Client: The target is an archaeal lipoate--protein ligase, possibly just one domain of it: MHTQAMEKVEGGKLLVIKVDFGDKIEKVDITGDFFAHPEESIKEIEKRLAGIKKDFDEKEIAEELQKVIAEKGYQLIGLDAAAIARVLKKAVDQK

The starting antibody Fv is: VH: QVQLQQSGPELVKPGVSVKISCKASGYTSTSYAIYWVKQRPGQGLEWIGWIAAVIDFEKYNEKFKGKATLTADTSSSTASMQLSSLTSEDSAVYFCARNDDGKLDYWGQGTSVTVSS VL: DIVLTQSPASLAVSLGQRATISCRASESVLALGYDYLNWYQQKPGQPPKLLIYRASNLASGIPARFSGSGSRTDFTLTINPVEADDVATYYCQQGKGLSATFGSGTKLEIK

Predicted structure:
């Protein structure tokens, strides 16, 4: 399956998540009107999301992403762990 | 070489506060979280909380909310924990530790706090 | 919160033999494709030292006679062969989500 979802987050900034999945998430592509530092932070988040079950718990994934962001000191503006988990869930729940 | 240097031992009376420091060197401290752990004499390890200074994030074990306050100063690479309203139950060794990718790979030497009447 | 139950609380093992320490989690520690279960060694008067991370990965500088196995809720630390330097208390620790908890510890002695 290849799907996507989008949402306008705080400040009117766009978040788009494209996902390829079967029973598990295979590839995630996170784009939008946000700043991320260091530059590799978004790719690392995308990589961490690969391999999770498509029926993941949104709150659990938001907490795990928050841990990664905080431990690595990723500075994200216009994007946060909750938004990523929420939009990813929307993408995988589409029919 | 990674090193976490903690402040020296504290002997204090009940009801006061104490501040324990943990100075990081040998790595970029803004890239890693600092965890705080309590160990009472002859007992196991108990997680207190952690702080990620660069994004101003703290998480506490519920047991220690109101007891412990975590702060950090990125310019001096120093994390600190304040323990308030001390009682004999707070007599312990307190460790700071670096979290790297879900593991506590480097630990401070420990700070002994003794609360005596 | 995830509760970690270690067994045994203490054990005595002859030099050269195998020691096996168990850690059971009250719920799965699997997150983002990894089991967030770590093992630490602590000698009296010293801070803990990381031995094993994410269930089975040997930490830098740790001898290969230490190994970890298991998944989700059931984990094992194995020391084979046991040497005199291994007299210590061993702790498991989980790092799933935003919290952390430690097991109660297992004291290893030489008999």

Consultant: Every structure and outcome here is computational, so a prediction model, not an assay, decides how each design fares.

Client: The first trial is L:Leu32Val. I number each chain sequentially, with H: for heavy, L: for light and no prefix for the target. What happens?

Consultant: L:Leu32, in CDR-L1, rests against the target's Arg48 and Glu64. Predicted binding is greatly reduced by the swap, and no reliable complex emerges. Valine branches right beside the backbone, which may suit this loop poorly. The starting design remains our template, the best so far.

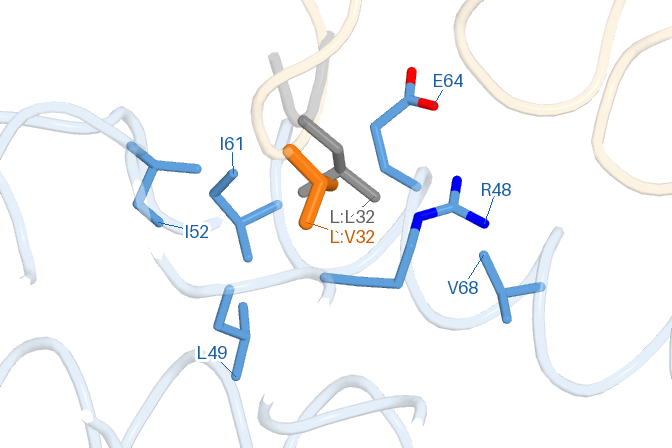
L:Leu32Val near Arg48, Ile61 and Glu64, with the old side chain gray, the new one orange and target residues blue. Each close-up shows one of several predicted models, with close polar atoms joined by dashes; the text counts only contacts that most of the models share.

Client: What about H:Ser31Gly with L:Leu32Ala?

Consultant: H:Ser31, in CDR-H1, only grazes Glu71, Lys72 and Gly73, while L:Leu32 leans on Arg48 and Glu64. The pair ranks far worse, with no dependable placement on the target. Glycine may loosen the heavy loop and alanine offers less surface, but I cannot separate their effects.

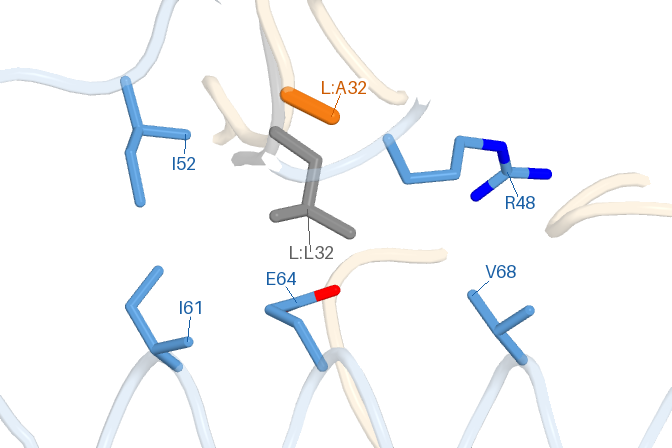
L:Leu32Ala overlaid on the template's pose, near Arg48, Ile61 and Glu64.

Client: And H:Phe57Leu with L:Leu32Asp?

Consultant: H:Phe57, in CDR-H2, covers Gln66 and Ala70 on a target helix, and L:Leu32 meets Arg48 and Glu64. This is predicted to weaken binding severely, and the binding mode becomes uncertain. Aspartate could attract Arg48 but repel Glu64, and losing the aromatic ring may cost packing too.

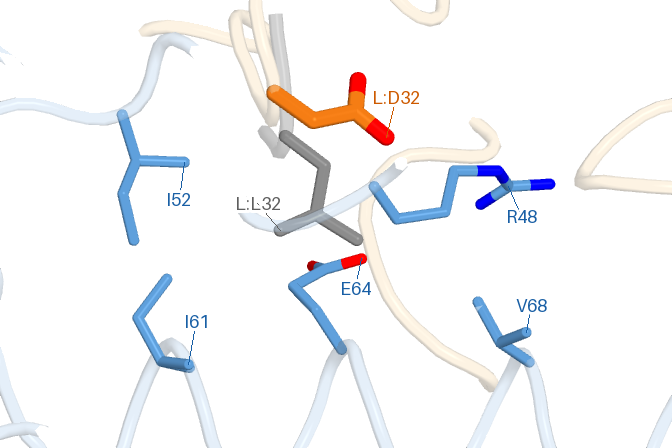
L:Leu32Asp overlaid on the template's pose, near Arg48 and Glu64.

Client: How do H:Val54Gln and H:Ile55Val fare?

Consultant: Both sit in CDR-H2, where H:Val54 touches Gly73 and Gln75, and H:Ile55 touches Ile69, Ala70 and Gly73. The pair ranks better and becomes the template. H:Gln54 hydrogen-bonds to the backbone of Gly73, while H:Val55 keeps Ala70 and Gly73. Glu71 also gains a hydrogen bond from H:Tyr35 and packing from H:Trp50. Exposed backbone just past a helix plausibly welcomes an amide, though the swaps share the credit.

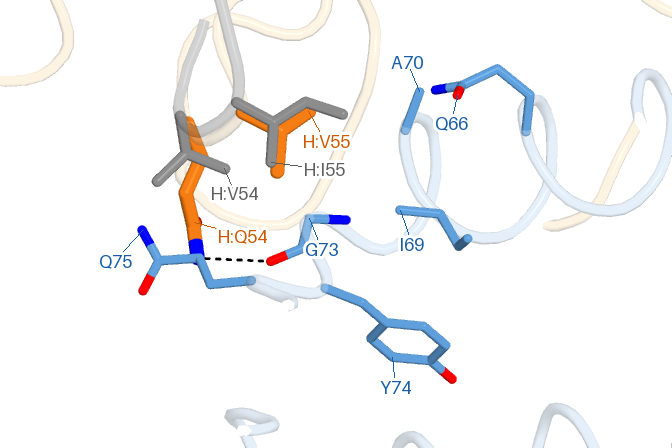
H:Val54Gln and H:Ile55Val near Ile69, Ala70, Gly73 and Gln75.

Client: What does H:Tyr32Thr do?

Consultant: The tyrosine, in CDR-H1, only brushes Glu71. Predicted binding is improved, so threonine joins the template. It hardly reaches Glu71 either, but neighboring H:Ser31 now hydrogen-bonds to that residue's backbone. The benefit looks indirect, with the smaller side chain perhaps letting the loop settle.

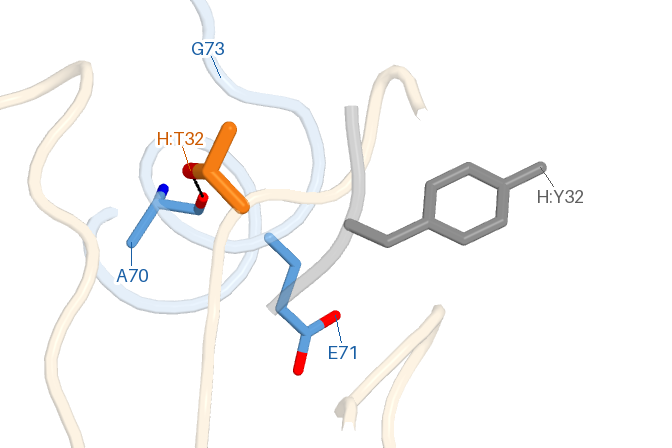
H:Tyr32Thr near Ala70, Glu71 and Gly73.

Client: Suppose we make L:Leu32Phe and L:Leu98Ile.

Consultant: L:Leu32 sits against Arg48 and Glu64, and L:Leu98, in CDR-L3, lies along Glu63, Gln66 and Lys67. The variant is far inferior by the score and has no trustworthy pose. The ring may crowd the space by Arg48, or isoleucine may fit the helix poorly.

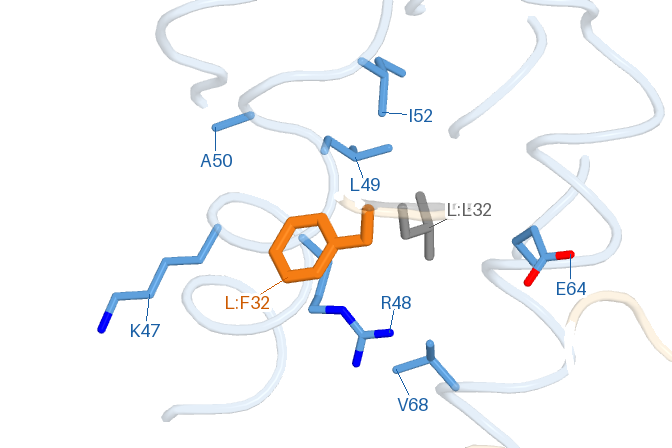
L:Leu32Phe overlaid on the template's pose, near Arg48, Ile52 and Glu64.

Client: What comes of H:Ala33Gly with H:Asn99Asp?

Consultant: Both residues touch Glu71, and H:Asn99, in CDR-H3, also hydrogen-bonds to it. Predicted binding falls sharply, leaving no convincing complex. Aspartate replaces a hydrogen-bond donor with a negative charge facing a glutamate, a likely penalty. Removing the alanine's methyl group may add to it.

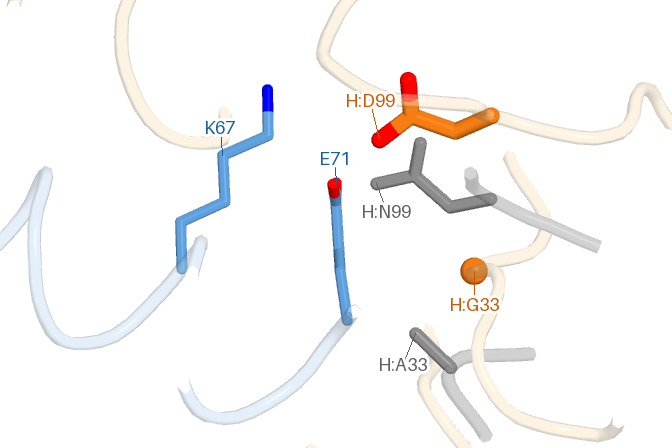
H:Ala33Gly and H:Asn99Asp near Lys67 and Glu71.

Client: And H:Phe57Trp with L:Gly97Ser?

Consultant: H:Phe57 lies over Gln66 and Ala70, and the backbone of L:Gly97 hydrogen-bonds to Glu64. These swaps rank much worse, and the antibody cannot be placed with confidence. Tryptophan might be too bulky, or CDR-L3 might need a backbone shape that glycine adopts more easily.

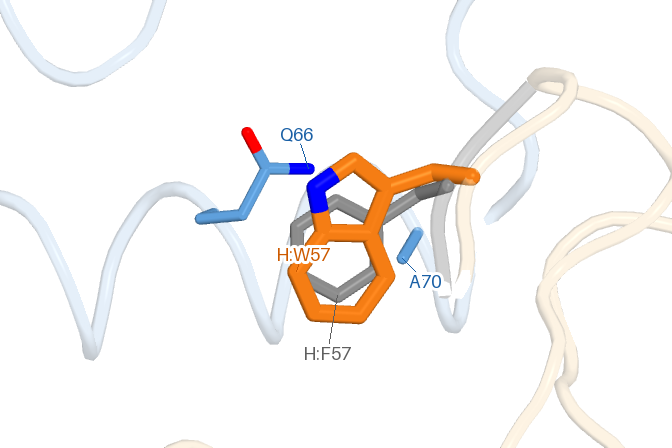
H:Phe57Trp overlaid on the template's pose, near Gln66 and Ala70.

Client: How about H:Gly102Ala with L:Leu98Ile?

Consultant: H:Gly102, in CDR-H3, skims Glu71, while L:Leu98 spans Glu63, Gln66 and Lys67. The combination is predicted to weaken binding. H:Ala102 gains a backbone hydrogen bond to Glu71, but H:Ser31 loses its own bond there, and L:Ile98 keeps only Lys67. Leucine's shape probably covers this stretch of helix better.

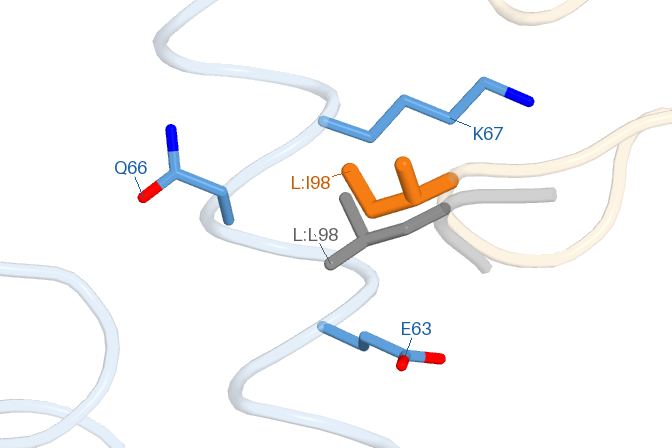
L:Leu98Ile near Glu63, Gln66 and Lys67.

Client: What do you make of L:Ala31Val with L:Gly95Asn?

Consultant: L:Ala31 touches Glu64, and L:Gly95 bonds to Lys67 through its backbone. This design is superior by the score, and both swaps enter the template. L:Val31 reaches Glu60 as well as Glu64, L:Asn95 keeps the backbone bond, and L:Tyr36 now packs against Glu64 and hydrogen-bonds to it. A little extra bulk may fill space beside the glutamates' carbon chains, though neither swap is isolated.

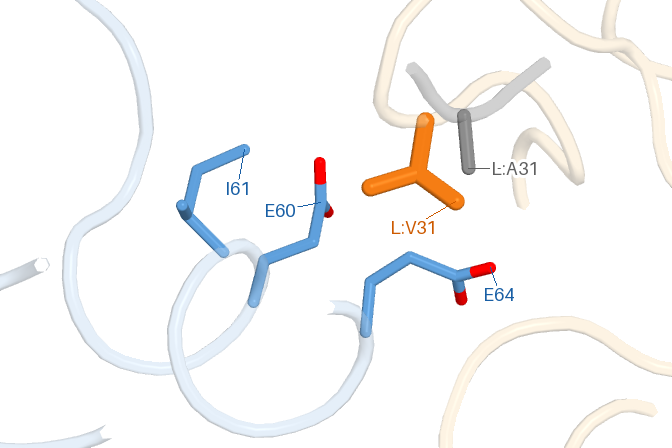
L:Ala31Val near Glu60, Ile61 and Glu64.

Client: Take H:Ala33Thr with L:Leu98Tyr.

Consultant: H:Ala33 nestles against Glu71, and L:Leu98 against Glu63, Gln66 and Lys67. The result ranks worse. L:Tyr98 keeps those partners and adds a backbone bond to Glu63, and L:Asn95 and L:Gly97 gain bonds to Lys67. However, H:Thr33 scarcely meets Glu71, L:Val31 leaves Glu60, and L:Tyr36 loses its hydrogen bonds to Arg48 and Glu64. The gains in CDR-L3 seem outweighed by losses elsewhere.

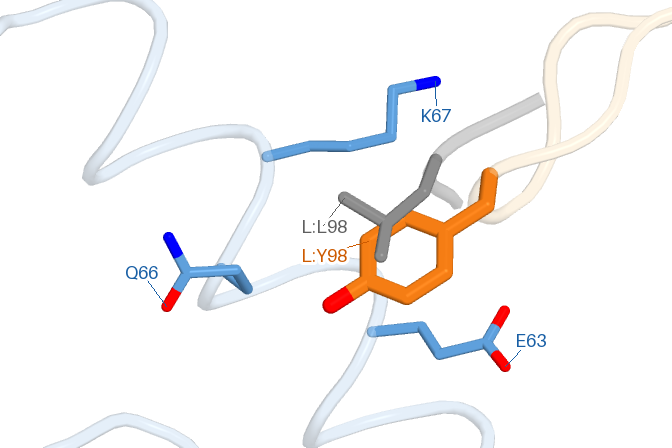
L:Leu98Tyr near Glu63, Gln66 and Lys67.

Client: What happens with H:Gly102Ser and L:Leu32Ala?

Consultant: H:Gly102 has only a glancing contact with Glu71, while L:Leu32 now sits among Arg48, Leu49, Ile61 and Glu64. The pair is predicted to strengthen binding and is carried forward. H:Ser102 bonds to Glu71 through both backbone and hydroxyl. L:Ala32 touches Ile52, and its backbone and that of L:Val31 bond to Arg48. H:Gln54 gains a bond to Gly73's backbone, although H:Trp50 loses Lys67 and L:Gly97 its bond to Glu64.

A hydroxyl suits a carboxylate, and alanine may let CDR-L1 approach Arg48. Since the same alanine appeared in a much poorer variant earlier, its value probably depends on the surrounding residues.

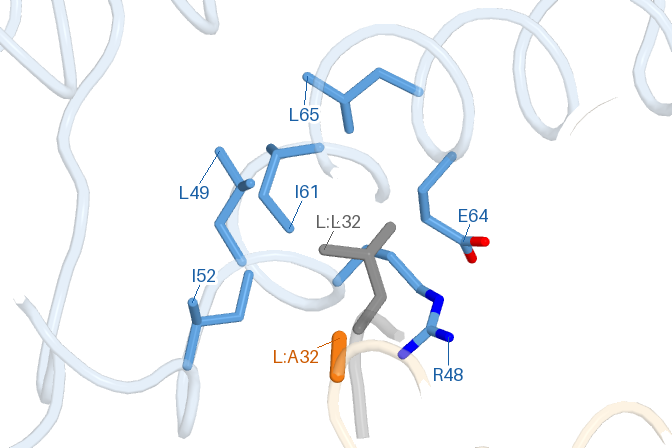
L:Leu32Ala near Arg48, Leu49, Ile52, Ile61 and Glu64.

Client: And H:Thr32His with H:Ala52Asn?

Consultant: H:Thr32 has no lasting target contact, and H:Ala52 rests on Ala70. Predicted binding is reduced. H:His32 just brushes Glu71, H:Asn52 bonds to Ala70's backbone, and H:Tyr35 gains a bond to Glu71. But H:Asn99 stops packing on Glu71, and H:Ser102 loses its backbone bond there. The larger residues may nudge CDR-H3 out of position.

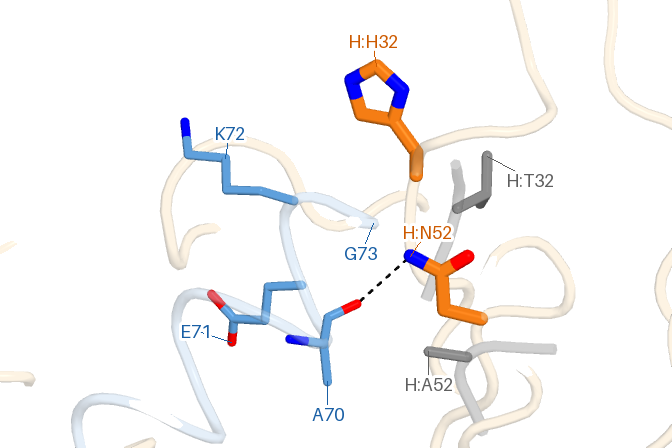
H:Thr32His and H:Ala52Asn near Ala70, Glu71 and Gly73.

Client: What if H:Thr32His comes with L:Gly33Leu?

Consultant: Neither original residue touches the target consistently. The variant ranks far worse. Histidine again only grazes Glu71, and L:Leu33 reaches Gly51, but L:Val31 and L:Ala32 lose their backbone bonds to Arg48, and L:Val31 slips off Glu60. The glycine probably helps shape CDR-L1, though histidine may contribute to the drop.

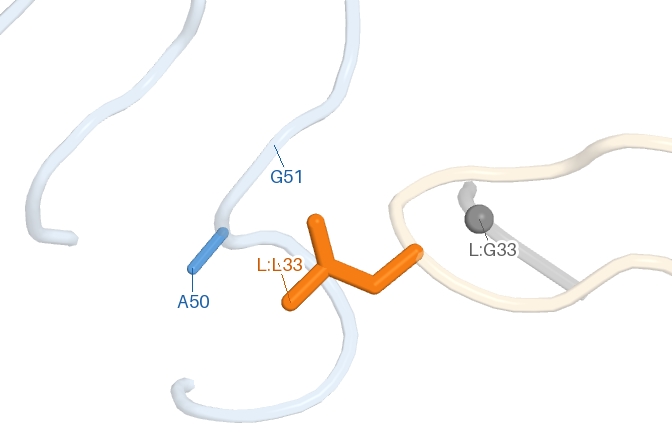
L:Gly33Leu near Ala50 and Gly51.

Client: How does H:Ser102Asn with L:Gly97Tyr turn out?

Consultant: H:Ser102 holds Glu71 by backbone and side chain, while L:Gly97 lightly touches Glu63 and Lys67. By the score this is much inferior, with no settled binding mode. Asparagine may be too long for serine's spot, and tyrosine may crowd the helix. Either could be responsible.

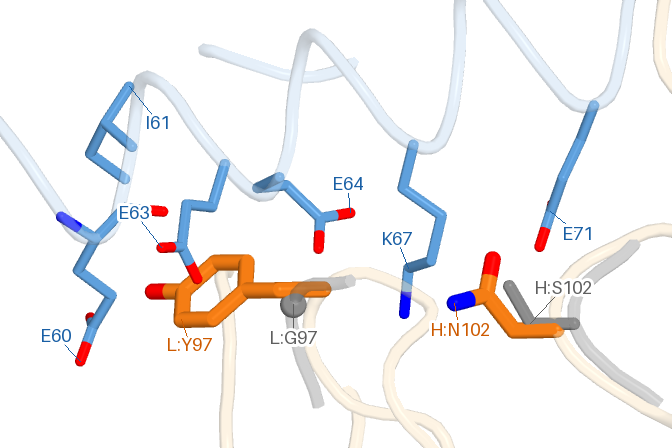
H:Ser102Asn and L:Gly97Tyr overlaid on the template's pose, near Glu63, Glu64, Lys67 and Glu71.

Client: Consider L:Asn95Arg with L:Leu98Tyr.

Consultant: The backbone of L:Asn95 bonds to Lys67, and L:Leu98 covers Glu63, Gln66 and Lys67. Together the swaps are predicted to weaken binding. L:Arg95 keeps the backbone bond and forms a salt bridge with Glu71, and H:Asp100 pairs with Lys72. Yet the arginine also lies near positively charged Lys67, and L:Tyr98 misses Glu63. Repulsion and poorer packing may outweigh the salt bridges.

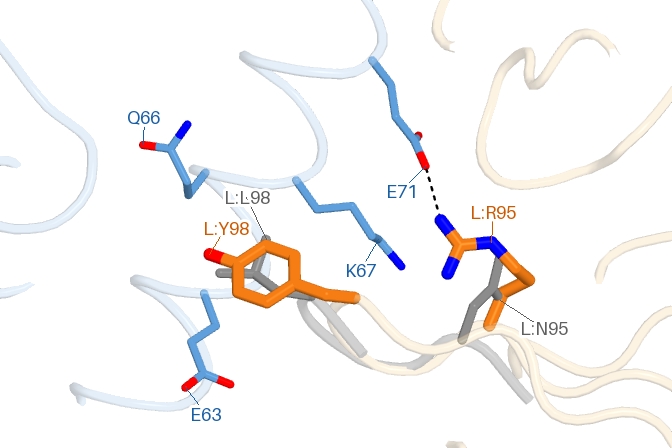
L:Asn95Arg and L:Leu98Tyr near Glu63, Gln66, Lys67 and Glu71.

Client: What about H:Phe57Tyr with L:Val31Tyr?

Consultant: H:Phe57 covers Gln66 and Ala70, while L:Val31 touches Glu60 and Glu64 and bonds to Arg48 through its backbone. Predicted binding is greatly reduced. H:Tyr57 keeps the same partners, and L:Tyr31 bonds to Arg48's backbone and lies against Arg48, Ile52, Ile61 and Glu64. H:Ser102 gains a bond to Lys67 and L:Gly97 one to Glu64. However, Glu71 loses the serine's side-chain bond and its packing with H:Trp50 and H:Asn99. The added bulk may shift the antibody away from that glutamate.

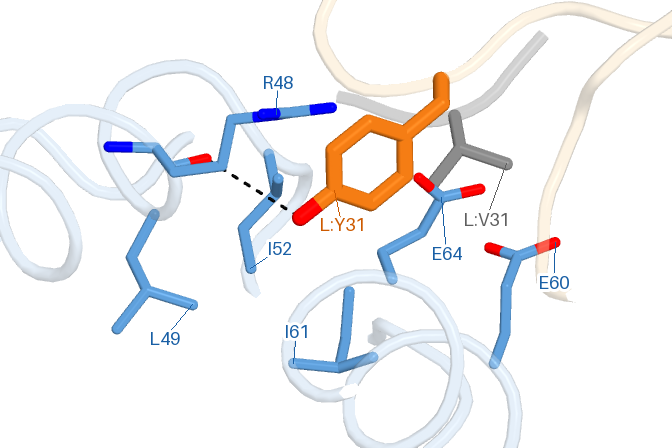
L:Val31Tyr near Arg48, Ile52, Glu60, Ile61 and Glu64.

Client: And H:Ser102Arg with L:Leu98Trp?

Consultant: H:Ser102 hydrogen-bonds to Glu71, and L:Leu98 lies along Glu63, Gln66 and Lys67. The pair ranks far worse and yields no credible complex. Arginine complements glutamate in charge, but both replacements may be too large for their places.

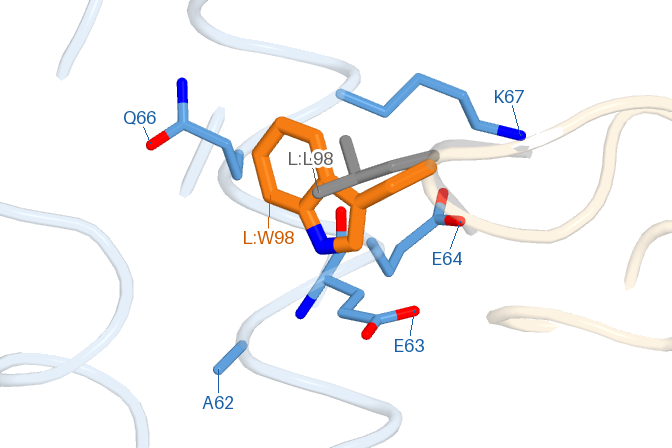
L:Leu98Trp overlaid on the template's pose, near Glu63, Gln66 and Lys67.

Client: Which design comes out best overall?

Consultant: It is the template carrying H:Tyr32Thr, H:Val54Gln, H:Ile55Val, H:Gly102Ser, L:Ala31Val, L:Leu32Ala and L:Gly95Asn. It ranks far better than the start, and its interface is predicted with confidence.

Its sequence is: VH: QVQLQQSGPELVKPGVSVKISCKASGYTSTSTAIYWVKQRPGQGLEWIGWIAAQVDFEKYNEKFKGKATLTADTSSSTASMQLSSLTSEDSAVYFCARNDDSKLDYWGQGTSVTVSS VL: DIVLTQSPASLAVSLGQRATISCRASESVLVAGYDYLNWYQQKPGQPPKLLIYRASNLASGIPARFSGSGSRTDFTLTINPVEADDVATYYCQQNKGLSATFGSGTKLEIK

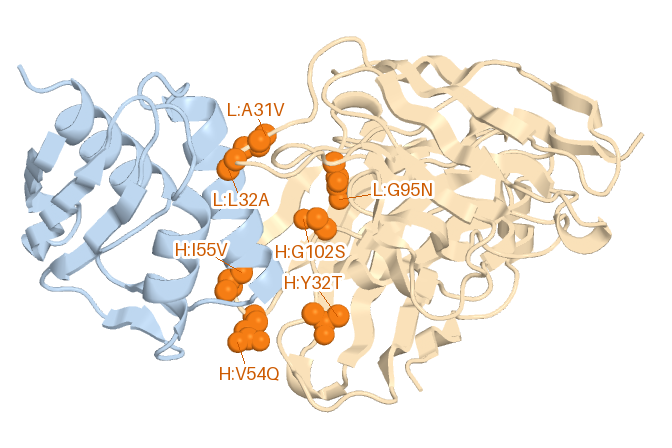
The whole final complex, with the target pale blue, the binder pale orange and side chains that differ from the start as orange spheres.

Client: So what does this target want from a binder?

Consultant: The predictions favor a close fit along the helix from Glu60 to Lys72. Glu71 appears central and suits compact, neutral hydrogen-bond donors, H:Asn99 and H:Ser102, with H:Trp50 packed alongside. Ala70 takes nonpolar cover from H:Trp50, H:Ala52, H:Val55 and H:Phe57, while the amide of H:Gln54 meets Gly73's backbone. Nearby, threonine is favored over tyrosine at H:32.

On the light chain, they favor the small L:Val31 and L:Ala32, whose backbones bond to Arg48, with alanine succeeding only in the later setting alongside H:Ser102. L:Tyr36 hydrogen-bonds to Arg48 and Glu64, L:Asn95 offers its backbone to Lys67, L:Lys96 pairs with Glu60, and leucine at L:98 covers Glu63, Gln66 and Lys67.

They disfavor variants that enlarge L:Val31, L:Leu98 or H:Ser102, replace L:Gly33, L:Gly97 or H:Phe57, or put an acid at H:99, though all that evidence comes from paired swaps. Like charges also remain close, H:Asp101 to Glu71 and L:Arg72 to Lys53, and no trial addresses them. Above all, the predictions suggest avoiding new contacts that come at the expense of the hold on Glu71 or Arg48.